# Mutating a nanobody against a Flavobacterium lipocalin-like protein

The target is a lipocalin-like domain-containing protein from Flavobacterium.

Target sequence: MKTIKSIFTLLAFTTLLSCSKDDNDSRQPTVAELLTSGRWYFESMTTVTLDNCGKNTSIQFYENGNIYTETYSLNGASECVLSQVNSGTYELLSDTQLSTTNGSETNSSLVIVQISETQLIIRDESGSTHNTITFDKTQG

Starting nanobody sequence: DVQLQASGGGSVQAGGSLRLSCVASQNVSRFSDLGWYRQVPGSQRERVALIFLFIPAYAGSVEGRFTISRDNAKNSIYLQMNNLKPEDSAVYYCRAKRGGDYWGQGTQVTVSS

All structures and binding effects here are computed predictions, not experimental measurements.

## N27→D

Problem: If the binder carries N27→D in CDR1, does its predicted binding get stronger?

Solution: No, it stays about the same. Binder N27 only grazes target S104, and aspartate finds no steady partner, so the added charge probably matters little. The starting design remains the running best.

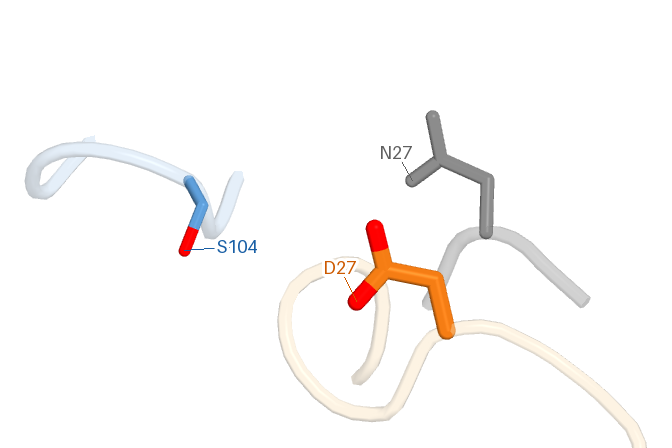
N27→D near target S104, with the old side chain gray, the new one orange and the target blue. Only one of the repeated predictions is pictured each time, with dashes for its possible hydrogen bonds; the discussion ignores those that don't recur across predictions.

## F52→I

Problem: Is the interaction likely to be reinforced by F52→I in CDR2?

Solution: No, it is likely undermined. Binder F52 rests against target M45, L110, D124, N131 and I133, whereas the mutant cannot be placed confidently. Smaller, branched isoleucine may fail to cover this broad patch.

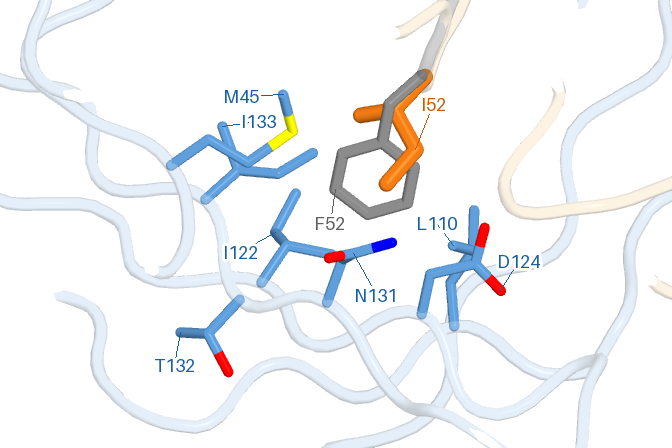
F52→I among target M45, L110, D124, N131 and I133.

## F54→S

Problem: For predicted binding, is the CDR2 mutant F54→S an upgrade or a downgrade?

Solution: A downgrade. Binder F54 lies across target strand residues I67, T69, T100, T101 and N102. With serine, no reliable binding arrangement emerges, plausibly because a small polar group cannot replace the ring's packing surface.

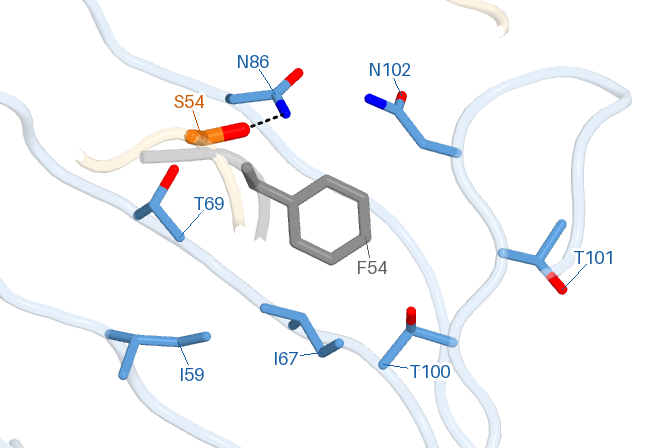
F54→S beside target I67, T69, T100, T101 and N102.

## G100→D

Problem: What does G100→D in CDR3 do to modelled binding?

Solution: It enhances it, and this mutant becomes the running best. Binder G100 brushes target G127, while aspartate makes no lasting contact, so local contacts do not explain the gain. A new salt bridge between binder R30 and target E105 suggests an indirect effect.

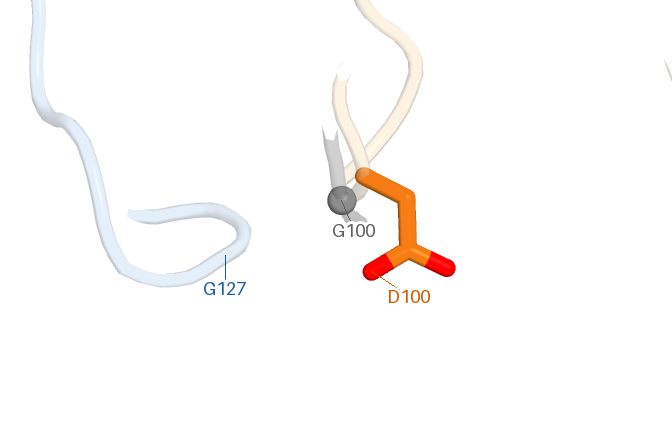
G100→D near target G127.

## D101→A

Problem: Can I introduce D101→A in CDR3 without losing predicted binding?

Solution: Yes, it should hold steady. In the running best, binder D101 only skims target T129, and alanine has no stable contact, so there seems little to lose. With no gain either, D101 stays.

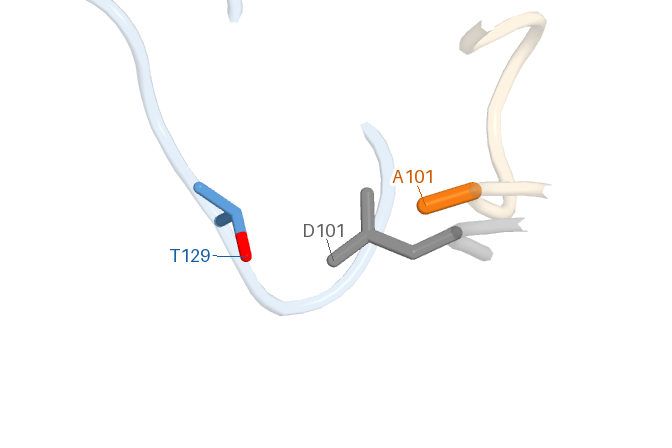
D101→A near target T129.

## S29→H + P56→L + Y58→A

Problem: Does S29→H + P56→L + Y58→A, spanning CDR1 and CDR2, raise predicted binding?

Solution: It does, greatly, and all three mutations enter the running best. Binder S29 scarcely reaches target N102 and E105, whereas the larger histidine packs against both and hydrogen-bonds to N102. Binder P56 rests on target T71, and leucine leans on target Q84 instead. Y58→A trades a faint contact with target V48 for one with target L50.

Elsewhere, binder F54 gains a backbone hydrogen bond to target T69 and packing with S87, while the backbones of binder G60 and target T49 pair up. Binder R47 loses its bond to target N131, and binder A57 leaves target F42 and M45. The interface may settle more favorably, but no single mutation can take the credit.

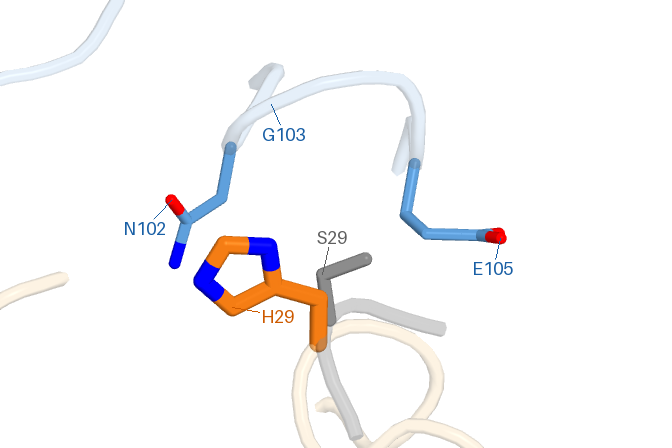
S29→H beside target N102, G103 and E105.

## L56→Y

Problem: If the binder carries L56→Y in CDR2, does its computed binding get stronger?

Solution: No, it stays about the same. Tyrosine keeps leucine's contact with target Q84 and also reaches T71 and N86. The wider coverage brings no evident benefit, so binder L56 is retained.

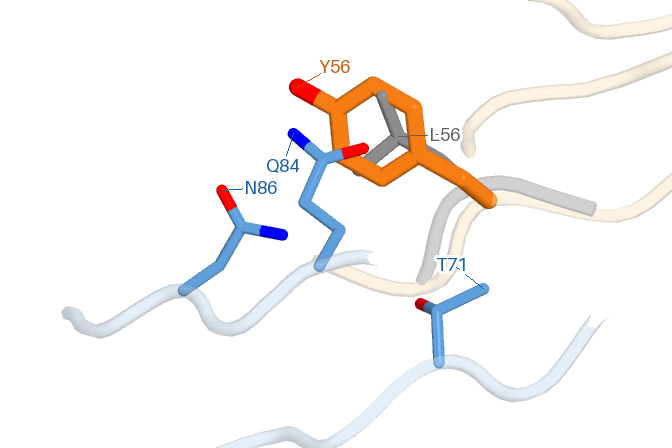
L56→Y beside target T71, Q84 and N86.

## F52→Y + A58→G + K97→H

Problem: Is the interaction likely to be reinforced by F52→Y + A58→G + K97→H, in CDR2 and CDR3?

Solution: No, it is predicted to be severely undermined. Beforehand, binder F52 packs against target L110, D124, N131 and I133, binder A58 grazes target L50, and binder K97 hydrogen-bonds to target S126 and T129. The mutant has no dependable placement. Tyrosine's hydroxyl may be awkward to bury, or histidine may lack lysine's reach, but the three effects cannot be separated.

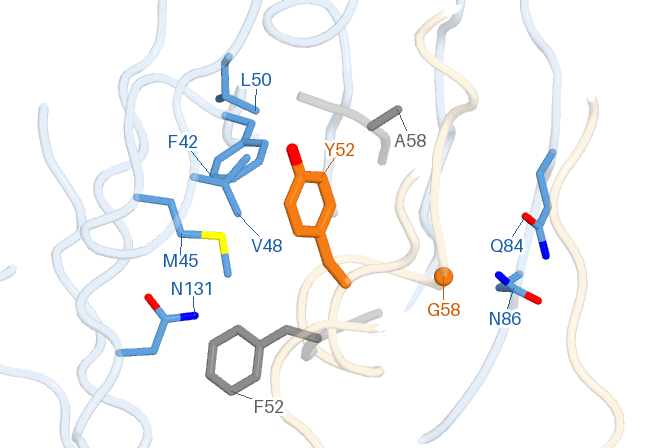
F52→Y and A58→G with target M45, V48, L50 and N131.

## S32→F

Problem: For predicted binding, is the CDR1 mutant S32→F an upgrade or a downgrade?

Solution: An upgrade, and it becomes the running best. Serine's hydrogen bond to target D124 gives way to ring packing along target E105, T106 and N107, which probably outweighs the lost bond. Binder R47 also gains packing with target T47, while binder K97 swaps one hydrogen bond from target T129 to S126 and now rests against T129.

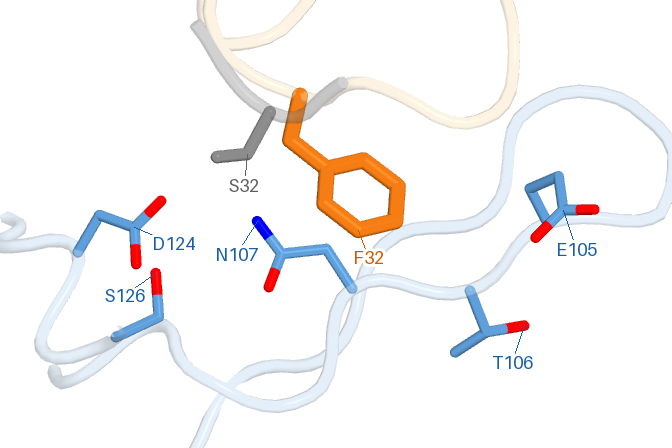
S32→F beside target E105, T106, N107 and D124.

## L53→T

Problem: What does L53→T in CDR2 do to modelled binding?

Solution: It impairs it sharply. Binder L53 nestles against hydrophobic target I59 and F135, and the mutant yields no convincing complex. Threonine is probably too short and polar for this patch.

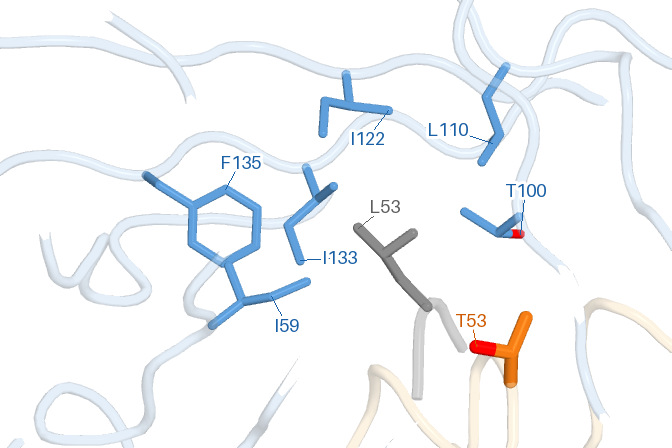
L53→T, overlaid on the earlier design's pose, near target I59 and F135.

## F32→W + L53→V + R95→Y

Problem: Can I introduce F32→W + L53→V + R95→Y, one in each CDR, without losing predicted binding?

Solution: No, it likely drops steeply. Tryptophan keeps phenylalanine's contacts with target T106 and N107, loses E105 and hydrogen-bonds to D124. Valine gives up leucine's contacts with target I59 and F135, merely brushing N102. Tyrosine packs against target T129, which arginine only grazed.

Binder G99 and D101 gain hydrogen bonds to the target backbone, but binder R47 and L50 lose contacts, and binder D33 nears the like-charged target D124. Lost hydrophobic packing at binder position 53 is a plausible cause, though not isolated here.

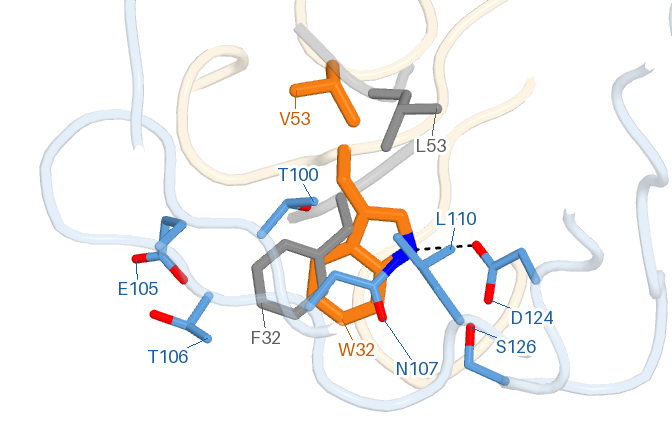
F32→W and L53→V with target T100, E105, T106, N107 and D124.

## F32→W + F54→I + D101→G

Problem: Does F32→W + F54→I + D101→G, spread over the three CDRs, raise predicted binding?

Solution: It doesn't; it lowers it. Tryptophan covers the same target residues as binder F32. Isoleucine keeps part of binder F54's footprint and packs against target T69, but loses G88, T100, T101 and the backbone bond to N86. Glycine removes the hydrogen bond that binder D101 now makes to target T129. Binder R47 also leaves target T47, and binder L53 shifts from target I59 to L110. Losing the flat ring at position 54 may contribute, alongside the other mutations.

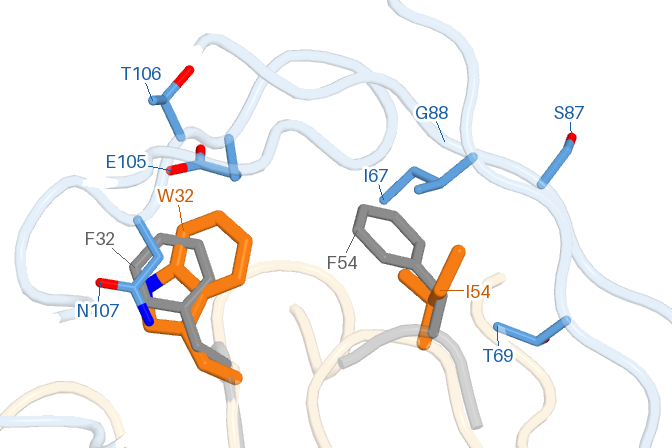
F54→I and F32→W with target I67, T69, S87, E105, T106 and N107.

## K97→P

Problem: If the binder carries K97→P in CDR3, does its predicted binding get stronger?

Solution: No, it weakens greatly. Proline still touches target T129 but cannot donate lysine's hydrogen bonds to S126 and T129. It may also distort the loop: binder R98 loses its salt bridge to target E105, and binder D33 approaches the similarly negative target D124.

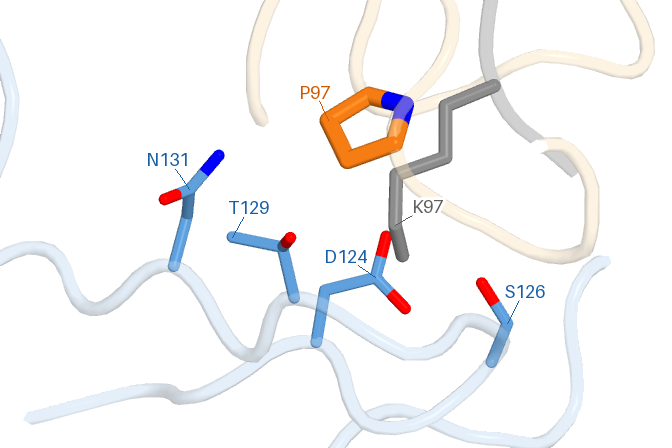
K97→P beside target D124, S126, T129 and N131.

## L53→P

Problem: Is the interaction likely to be reinforced by L53→P in CDR2?

Solution: No, it is predicted to be badly undermined, and the mutant's position on the target is uncertain. Proline probably cannot reproduce leucine's packing with target I59 and F135, and its rigid backbone may reshape CDR2.

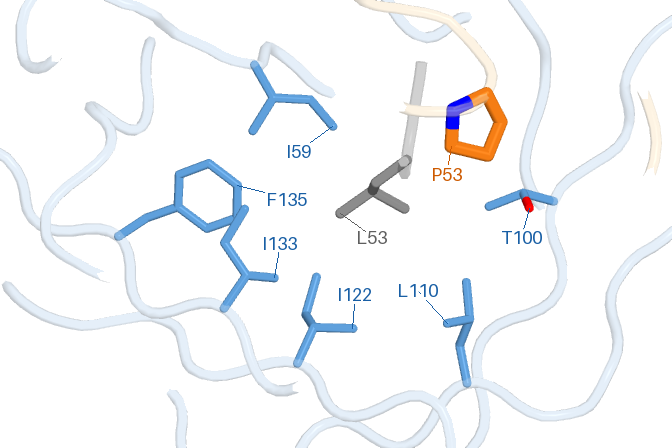
L53→P, overlaid on the earlier design's pose, near target I59 and F135.

## D33→E + F54→I + R98→F

Problem: For predicted binding, is D33→E + F54→I + R98→F, across all three CDRs, an upgrade or a downgrade?

Solution: A large downgrade, with no trustworthy bound arrangement. In the running best, binder D33 hydrogen-bonds to target N131, binder F54 spans several target strands, and binder R98 forms a salt bridge with target E105. The longer acid, missing ring and lost positive charge could each contribute.

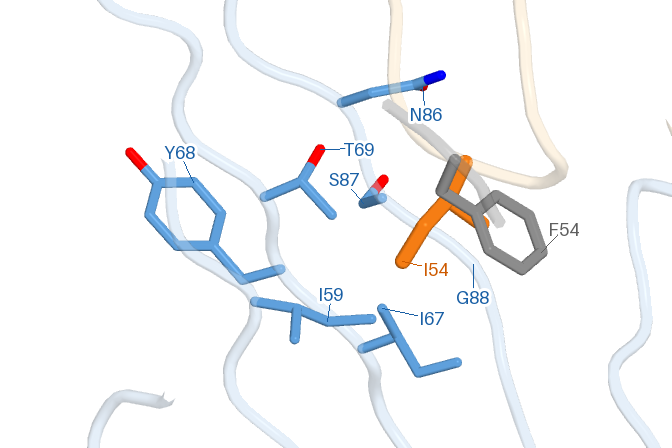
F54→I, overlaid on the earlier design's pose, near target I67, T69, N86, S87 and G88.

## What the target wants from a binder

The overall best carries S29→H + S32→F + P56→L + Y58→A + G100→D. It is predicted to bind far better than the starting design, with a confidently modelled interface.

Final sequence: DVQLQASGGGSVQAGGSLRLSCVASQNVHRFFDLGWYRQVPGSQRERVALIFLFILAAAGSVEGRFTISRDNAKNSIYLQMNNLKPEDSAVYYCRAKRGDDYWGQGTQVTVSS

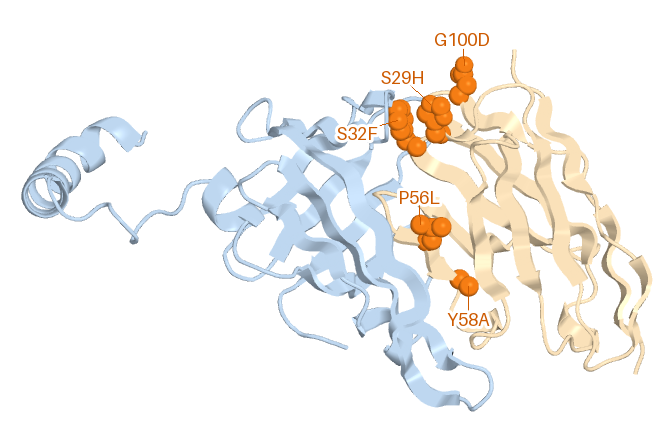
The final complex, with the target pale blue, the binder pale orange and the mutated side chains as orange spheres.

The predictions favor a hydrophobic CDR2 lying across the target's strands. Binder F52 supplies an aromatic ring for target M45 and I133, binder L53 an aliphatic chain long enough for target I59 and F135, and binder F54 a ring for the patch around target I67 and T100.

Around this core, they favor phenylalanine at binder position 32 against target E105 to N107, and a long hydrogen-bond donor, binder K97, for target S126 and T129. Binder R30 and R98 offer positive charge to target E105, although neither is tested alone. Binder H29, L56 and A58 are supported as a group, and D100 appears to help indirectly.

N27→D, L56→Y and D101→A make little predicted difference where tried. The predictions argue against shrinking binder F52 or F54, replacing L53 with a shorter or polar residue, and putting proline at position 53 or 97.